The target is importin-4 from Clupeocephala, a nuclear transport receptor, and the sequence used may cover just one domain.

Target sequence: MTEELELILSQLTQPDNAVIQQATVQLKQAFKDPAIIPALCAVMSGSQNPQIRQSAAVMLRLRVKKHWKKINPNDRESLKTVVLQAFMQETEHTVQHSLSQLCAMMVKHETPDRWPDLLQLLNQATKSSNPHDRQVGLCC

Starting nanobody: QVQLQESGGGLVQAGGSLRLSCAASGNIDYIMLSGWYRQAPGKEREFVAGIVYDGPKYADSVKGRFTISRDNAKNTVYLQMNSLKPEDTAVYYCAAYDLEDIELYWGQGTQVTVSS

Modelled complex:
């Protein structure tokens, strides 16, 4: 699923209508499978292509916005971990922005008590001597 | 639904310039790709220029002559076409890929005619 998803997302950026249309059909089919959530997480945190990492963050934000309660609880917990890890390691500004938007959307659906790792990150980021960590806290 | 409206086409002499505009409206928060394609009579629609998030891409035939840009405040993508040639004569279409609908949307097209 993950390698197939990365290929599909890369094909959406190709300058060929037939390739884009075929990738569109494949992407619509992939979204019918609950495994799309962990696959998007893997692409968001692991793809070597920042545009593909950004696309995964955007699509995860859409799933959170529209279907938070339909995402199984284990995948919701994994998403909380992965988004914070991805945000901490991300160096491309456009991807950082998309990750912050995903995080903000998740906060709309989740009370602070149910996301203690976010609270700990925000507390550590405001006190850290590492400039990158402080920037991460400000973006969240 | 994303709606795209092209403008700025017309008739121009070879060596001249035109600027095309594509205004996007509707549900636009999740547009991944914005770009321009063109179709000359009897030919297939071909890629001209595109922006994927923040990076421009160009067809080889237009590199150095055409510049794509975006005004995010106006949700508008521009194609500045300089040093126009008769071979650039075509209907120019704006396209945008929306990740919410998982769909490529097209505008109605604007005619560009370059006379010798």
């Amino acid at each position: 699923m993950t390698e197939e998803l990365e290929l599909i997302l890369s094909q959406l950026t190709q300058p060929d209508n037939a390739v884009i249309q075929q990738a569109t059909v494949q992407l619509k089919q992939a979204f019918k499978d609950p495994a799309i959530i962990p696959a998007l997480c893997a692409v968001m945190s692991g793809s070597q292509n920042p545009q593909i990492r950004q696309s995964a963050a955007v699509m995860l934000r859409l799933r959170v916005k529209k279907h938070w309660k339909k995402i199984n609880p284990n995948d919701r917990e994994s998403l909380k971990t992965v988004v914070l890890q991805a945000f901490m390691q991300e160096t491309e500004h456009t991807v950082q922005h998309s990750l912050s938007q995903l995080c903000a959307m998740m906060v709309k659906h989740e009370t602070p008590d149910r996301w203690p790792d976010l609270l700990q990150l925000l507390n550590q980021a405001t006190k850290s001597s590492n400039p990158h960590d402080r920037q991460v806290g400000l973006c969240c | 639904q994303v709606q795209l409206q092209e403008s700025g086409g017309g008739l121009v002499q070879a060596g001249g310039s035109l600027r095309l505009s594509c205004a996007a409206s509707g549900n636009i928060d999740y547009i991944m790709l914005s770009g321009w394609y063109r179709q000359a009579p009897g030919k297939e629609r071909e890629f001209v220029a595109g922006i994927v998030y923040d990076g421009p891409k160009y067809a080889d035939s237009v590199k150095g002559r055409f510049t794509i840009s975006r005004d995010n405040a106006k949700n508008t993508v521009y194609l500045q076409m300089n040093s126009l040639k008769p071979e650039d004569t075509a209907v120019y279409y704006c396209a945008a890929y929306d990740l919410e609908d998982i769909e490529l949307y097209w505008g109605q097209g604007t005619q560009v005619t370059v006379s010798s």

The site is mostly helical. It includes the target's nonpolar L12, I20, L27, F31, V58, M59 and L62, its polar T24, Q51, Q54 and S55, its charged K28, and a loop bearing P15. Numbering runs sequentially along each chain rather than by an antibody scheme.

All structures and effects here come from computer prediction, and none has been confirmed by experiment. Each step makes two changes to the nanobody and is compared with the parent sequence, the best design up to that point.

Q: Do L99→D and I102→Y, both in CDR3, weaken or strengthen binding?

A: They weaken it greatly in the prediction, and the parent stays. L99 lies against the target's S55, V58 and M59, and I102 against its L27, K28 and F31. The variant has no reliable placement. Burying a charge at 99 or crowding in a ring at 102 could each be responsible.

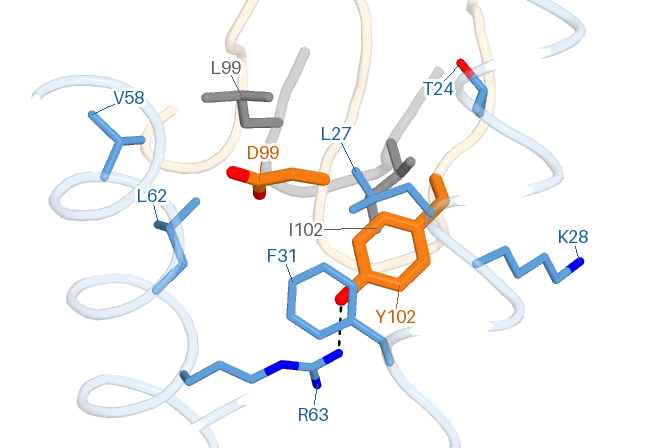
L99→D and I102→Y near target L27, F31 and V58, with old side chains gray, new ones orange and target residues blue. Dashes in these pictures mark polar contacts in a single prediction; only those that persist from model to model count as bonds in the text.

Q: Is there any binding benefit from V52→I and K57→Y in CDR2?

A: Yes, a predicted benefit, and this becomes the parent sequence. The longer I52 keeps valine's contact with target T13 and also reaches Q51. K57 has no lasting partner, whereas Y57 brushes target T13 and P15. Fuller surface contact may explain the gain, though neither change is tested alone.

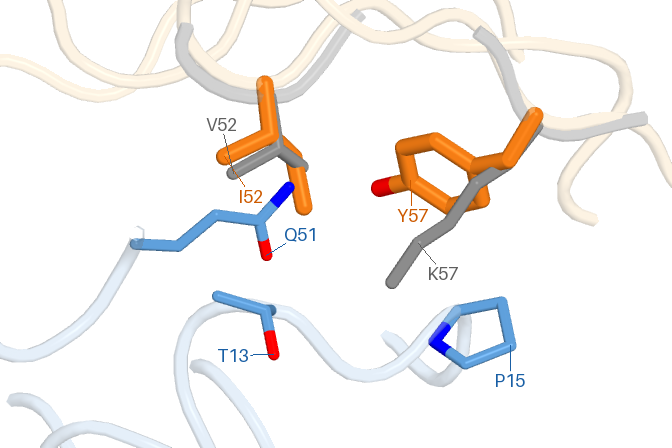
V52→I and K57→Y beside target T13, P15 and Q51.

Q: Is the variant with Y30→H in CDR1 and D54→T in CDR2 worse at binding than the parent?

A: No, it is predicted to be better, and both changes carry forward. H30 retains target L62 but gives up tyrosine's contact with V58. The uncharged T54 rests on target T94, which aspartate only grazes. The binder's Y53 also gains a hydrogen bond to the backbone of target S55, so CDR2 may be seated better.

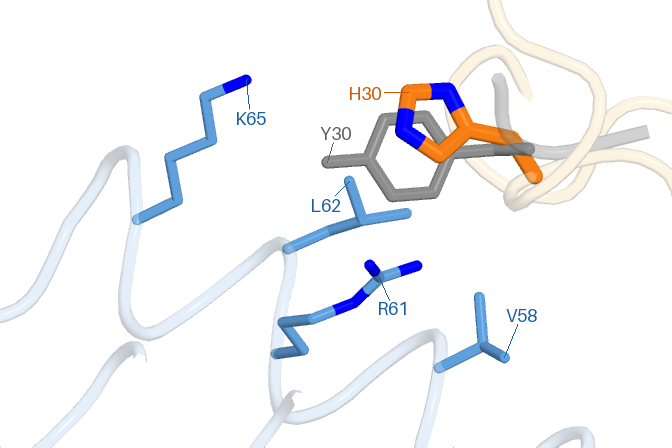
Y30→H near target V58, R61 and L62.

Q: Do Y57→I and L99→S weaken or strengthen binding?

A: Predicted binding is far weaker, and both are dropped. In the parent, Y57 now hydrogen-bonds to target Q51, which isoleucine cannot do. Serine is small and polar, a poor substitute for leucine against target V58 and M59. The model cannot place this variant with confidence, so these explanations are tentative.

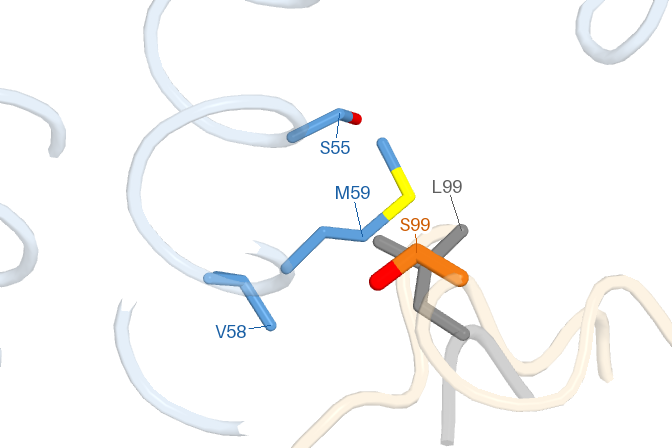
L99→S, overlaid on the parent's pose, with target S55, V58 and M59.

Q: Does binding gain anything from D29→F in CDR1 with I102→L?

A: No, the pair is a large predicted liability and is discarded. L102 meets the same target L27, K28 and F31 as isoleucine, while F29, like aspartate, only skims target R61, now along with Q101. The losses lie elsewhere: the binder's Y53 loses its hold on target Q51 and the S55 backbone, and T54 leaves target T94. Either change may shift CDR2 indirectly.

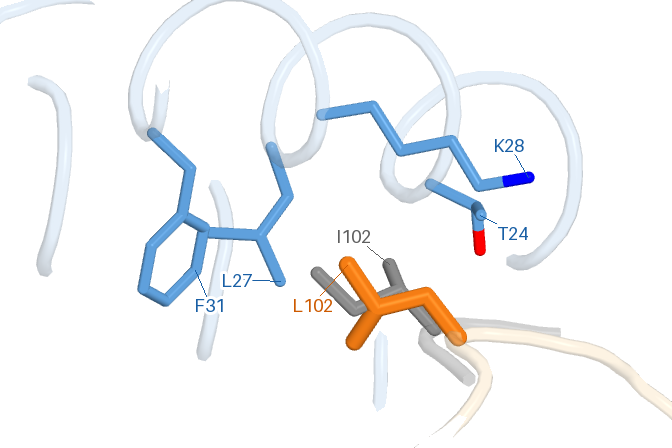
I102→L among target T24, L27, K28 and F31.

Q: Does the variant with H30→V and, in CDR3, E103→R bind worse than the parent?

A: Yes, it is modelled as worse, so the parent stands. V30 touches target V58 as well as L62. However, E103's salt bridge to target K28 disappears, and R103 merely grazes T24. Placing a positive charge near lysine is a plausible cost. The binder's Y53 also loses its bond to the target S55 backbone.

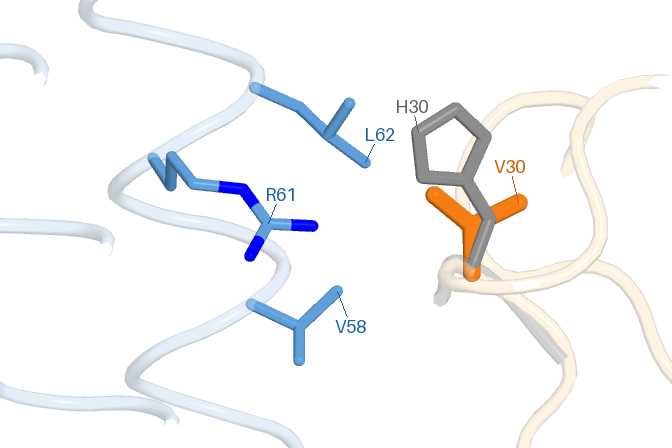
H30→V beside target V58, R61 and L62.

Q: Do G55→T in CDR2 and E100→A in CDR3 weaken or strengthen binding?

A: They strengthen it in the prediction, giving a new parent sequence. T55 lightly touches target Q51, where glycine has no consistent contact. A100 stays against target L62 but forfeits glutamate's salt bridge to K66. The contacts do not readily explain the gain, but that salt bridge appears dispensable.

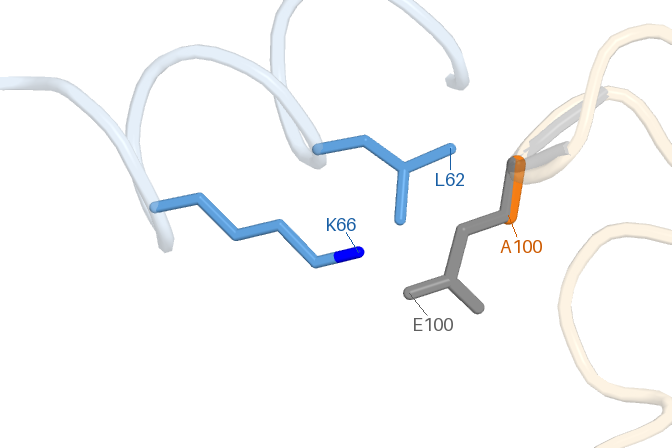
E100→A near target L62 and K66.

Q: Is there any binding benefit from Y53→R in CDR2 with D101→L in CDR3?

A: None. Predicted binding falls sharply, and neither is kept. Y53 lies along target Q51 and Q54 and hydrogen-bonds to S55, including its backbone. R53 instead lies by target P50 and Q51 and bonds to T94. L101, like aspartate, hardly reaches target K28. Losing the S55 bonds may be the cost, along with the bonds from the binder's Y37 and Y57, which also vanish.

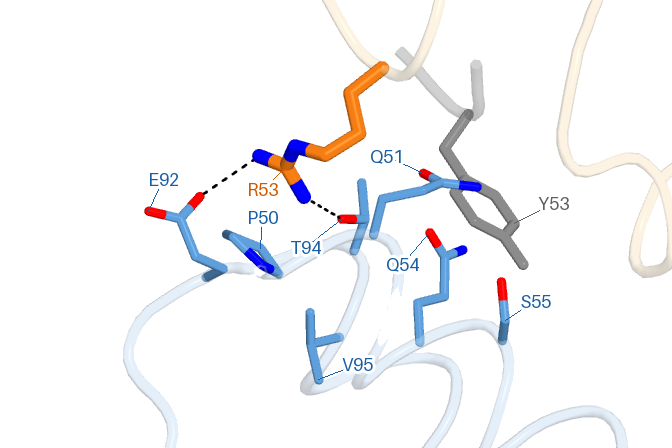
Y53→R among target P50, Q51, Q54, S55 and T94.

Q: Is the Y57→T, L99→Q variant a worse binder than the parent?

A: Yes, far worse by prediction, and it is set aside. T57 loses the bond to target Q51. Q99 still lies against target V58 and M59 and even hydrogen-bonds to S55, while the binder's Y53 loses a bond to that serine. Every polar replacement at 99 has accompanied a large drop, suggesting that this patch prefers hydrocarbon.

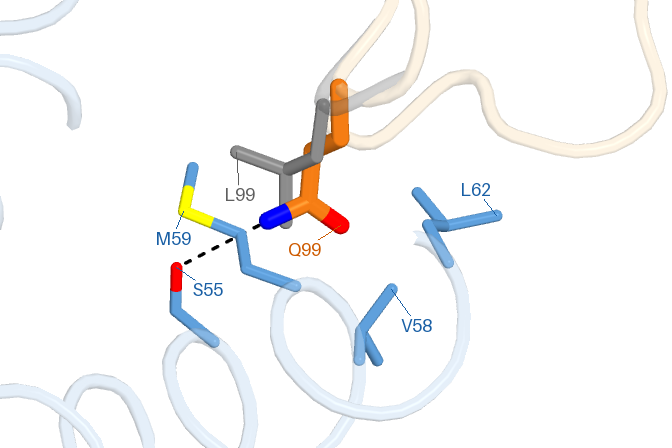
L99→Q against target S55, V58 and M59.

Q: Do Y97→Q and L104→F, both in CDR3, weaken or strengthen binding?

A: They are predicted to weaken it severely, leaving the parent in place. Y97 covers target L12, I20 and T24 and hydrogen-bonds to T24, while L104 just skirts N17, I20 and Q21. No dependable pose emerges for the variant. Glutamine may be too polar for this surface, or phenylalanine too bulky at its edge.

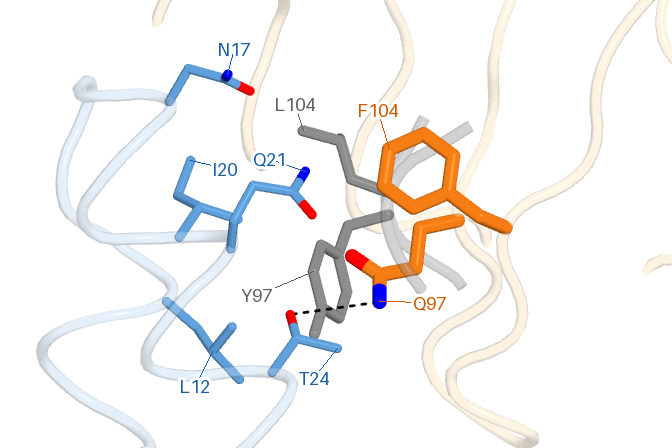
Y97→Q and L104→F near target L12, N17, I20, Q21 and T24.

Q: Does binding benefit from M32→K in CDR1 together with Y57→T?

A: No, they are a heavy predicted liability and are not retained. M32 rests on target L12 and Y57 bonds to target Q51, but neither replacement finds a stable partner. The binder's Y37 also loses its bond to the target P15 backbone. Lysine's charge probably suits a leucine surface poorly, though threonine may share the blame.

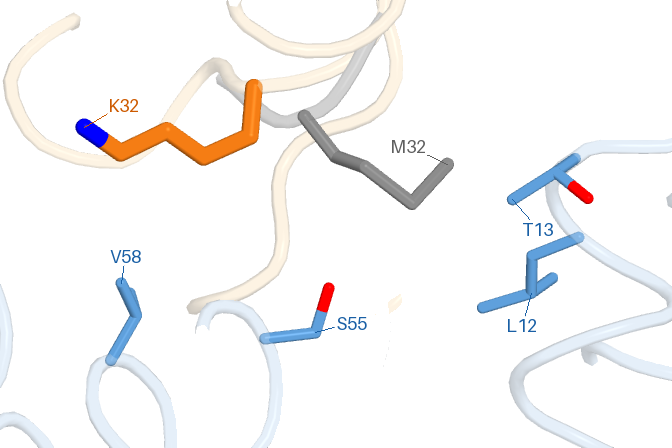
M32→K near target L12, T13, S55 and V58.

Q: Is the Y53→H, Y57→V variant worse at binding than the parent?

A: No, they are comparable in the prediction, and the parent is kept. H53 lies against target Q51, Q54 and S55 and hydrogen-bonds to each, so a smaller polar ring seems able to do tyrosine's job. V57 gives up the bond to target Q51 and only brushes P15.

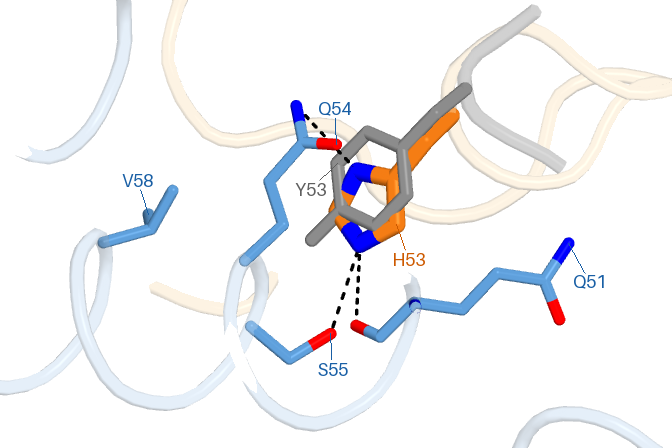
Y53→H beside target Q51, Q54 and S55.

Q: Do T54→H and A100→P weaken or strengthen binding?

A: Computed binding is much weaker, so both are dropped. In this parent, T54 only grazes target T94 and A100 sits on target L62. The variant's placement is uncertain. Proline restricts the backbone and might distort CDR3 next to L99, but the bulkier histidine cannot be ruled out.

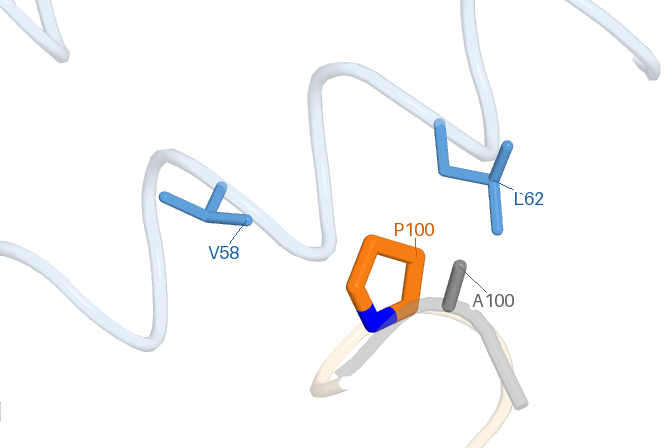
A100→P near target V58 and L62.

Q: Is there any binding benefit from D29→T with Y57→V?

A: No benefit and no harm are predicted, and the parent continues. D29's faint contact with target R61 goes, as does Y57's bond to target Q51, and neither new residue makes lasting contact. Both interactions seem optional, although new contacts from the binder's Y37 and W106 to target N17 may compensate.

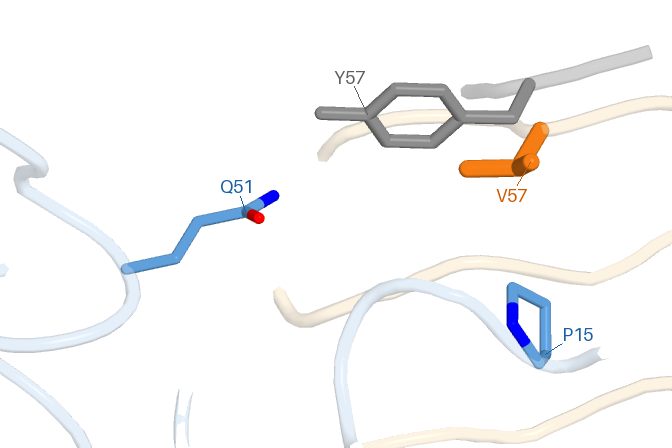
Y57→V near target P15 and Q51.

Q: Does the D29→Y, Y97→K variant bind worse than the parent?

A: Yes, it is expected to bind far worse and is not carried forward. The model finds no trustworthy pose. Lysine would bring a charge to where Y97 covers target L12 and I20. Yet this is also another large drop with an aromatic residue at 29, near target R61, so either change may be at fault.

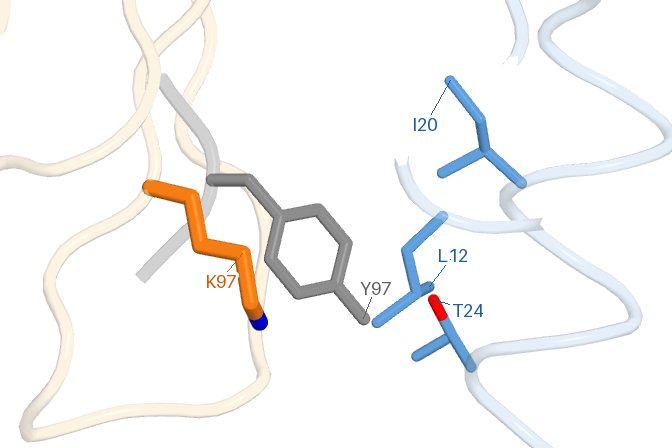
Y97→K, overlaid on the parent's pose, with target L12, I20 and T24.

Q: Do D29→P and Y53→V weaken or strengthen binding?

A: They weaken predicted binding greatly, and the parent remains. Valine's side chain cannot make Y53's hydrogen bonds to target S55. D29 scarcely touches target R61, but proline could reshape CDR1. With no convincing pose for the variant, the cause stays open.

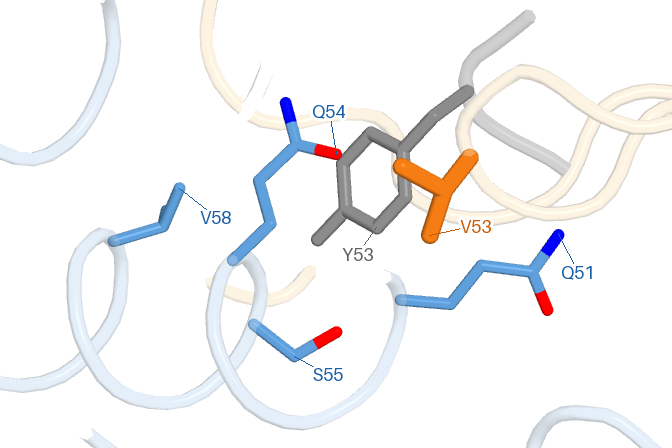
Y53→V near target Q51, Q54, S55 and V58.

Q: Does binding gain from T54→S with Y57→I?

A: The prediction shows neither gain nor harm, so the parent is unchanged. S54 grazes target T94 much as threonine does. I57 trades the bond to target Q51 for nonpolar contact with P15. Since isoleucine is tolerated here, L99→S is the likelier cause of the earlier drop with Y57→I.

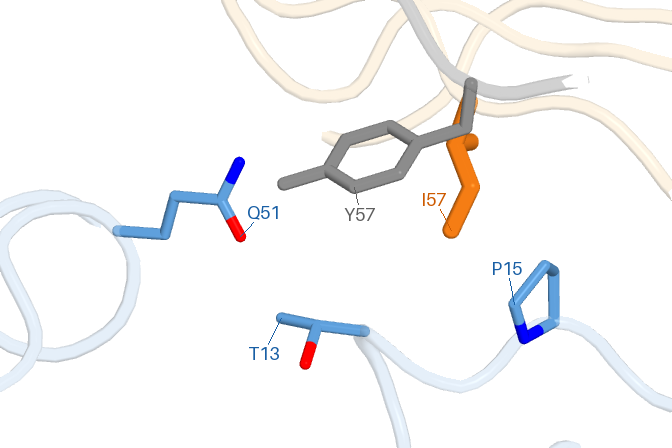
Y57→I beside target T13, P15 and Q51.

Q: Is the Y57→R, Y97→V variant worse at binding than the parent?

A: No, predicted binding is about equal, and the parent is retained. R57 leaves target Q51, bonds to the T13 backbone and lies on P15. V97 only brushes target I20, losing tyrosine's contacts with L12 and T24, while the binder's I102 picks up T24. These new contacts may offset the loss, and position 97 may need nonpolar character more than the ring itself.

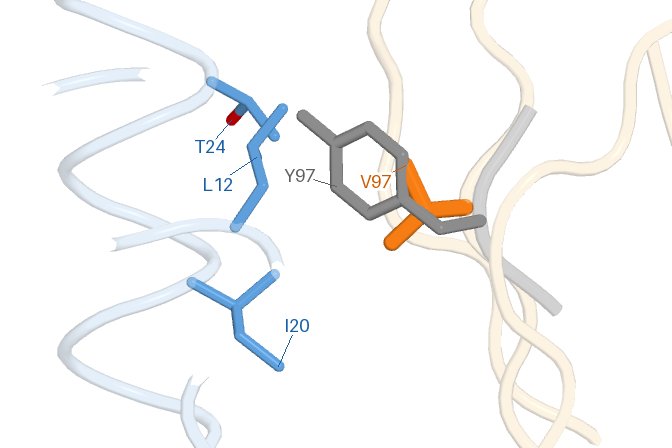
Y97→V near target L12, I20 and T24.

The best design overall carries Y30→H, V52→I, D54→T, G55→T, K57→Y and E100→A. It is predicted to bind far better than the starting nanobody, and its interface is modelled with confidence.

Final sequence: QVQLQESGGGLVQAGGSLRLSCAASGNIDHIMLSGWYRQAPGKEREFVAGIIYTTPYYADSVKGRFTISRDNAKNTVYLQMNSLKPEDTAVYYCAAYDLADIELYWGQGTQVTVSS

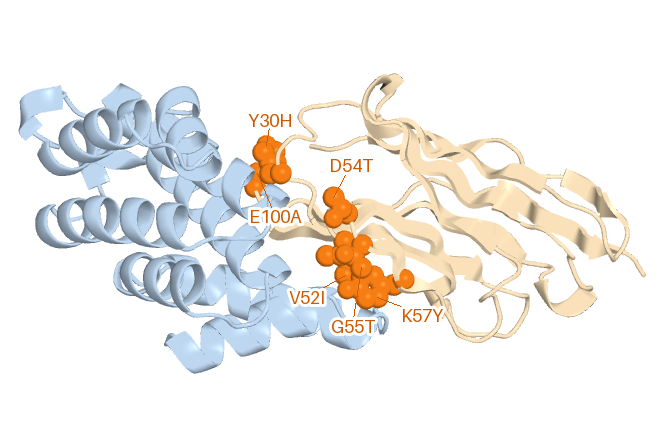
The whole final complex, with the target pale blue, the binder pale orange and side chains that differ from the start as orange spheres.

Because the changes come in pairs, preferences at single positions remain inferences. The predictions favor nonpolar side chains over the target's nonpolar patches: L99 on V58 and M59, I102 on L27 and F31, M32 on L12, and tyrosine, or possibly valine, at 97 by I20. They also favor a hydrogen-bonding ring, tyrosine or histidine, at 53 against target Q51, Q54 and S55, and glutamate at 103 opposite target K28.

Around these, the favored design sets H30 and A100 on target L62, I52 on target T13 and Q51, and the framework's Y37 and F47 at target P15. Position 54 accepts threonine or serine. Position 57 accepts tyrosine, valine, isoleucine or arginine, while threonine appears there only in much weaker predicted binders.

The predictions argue against polar or charged replacements at 99, lysine at 32 or 97, glutamine at 97, arginine or valine at 53, and charge reversal at 103. They also suggest caution with aromatic residues at 29, proline at 29 or 100, and replacing I102.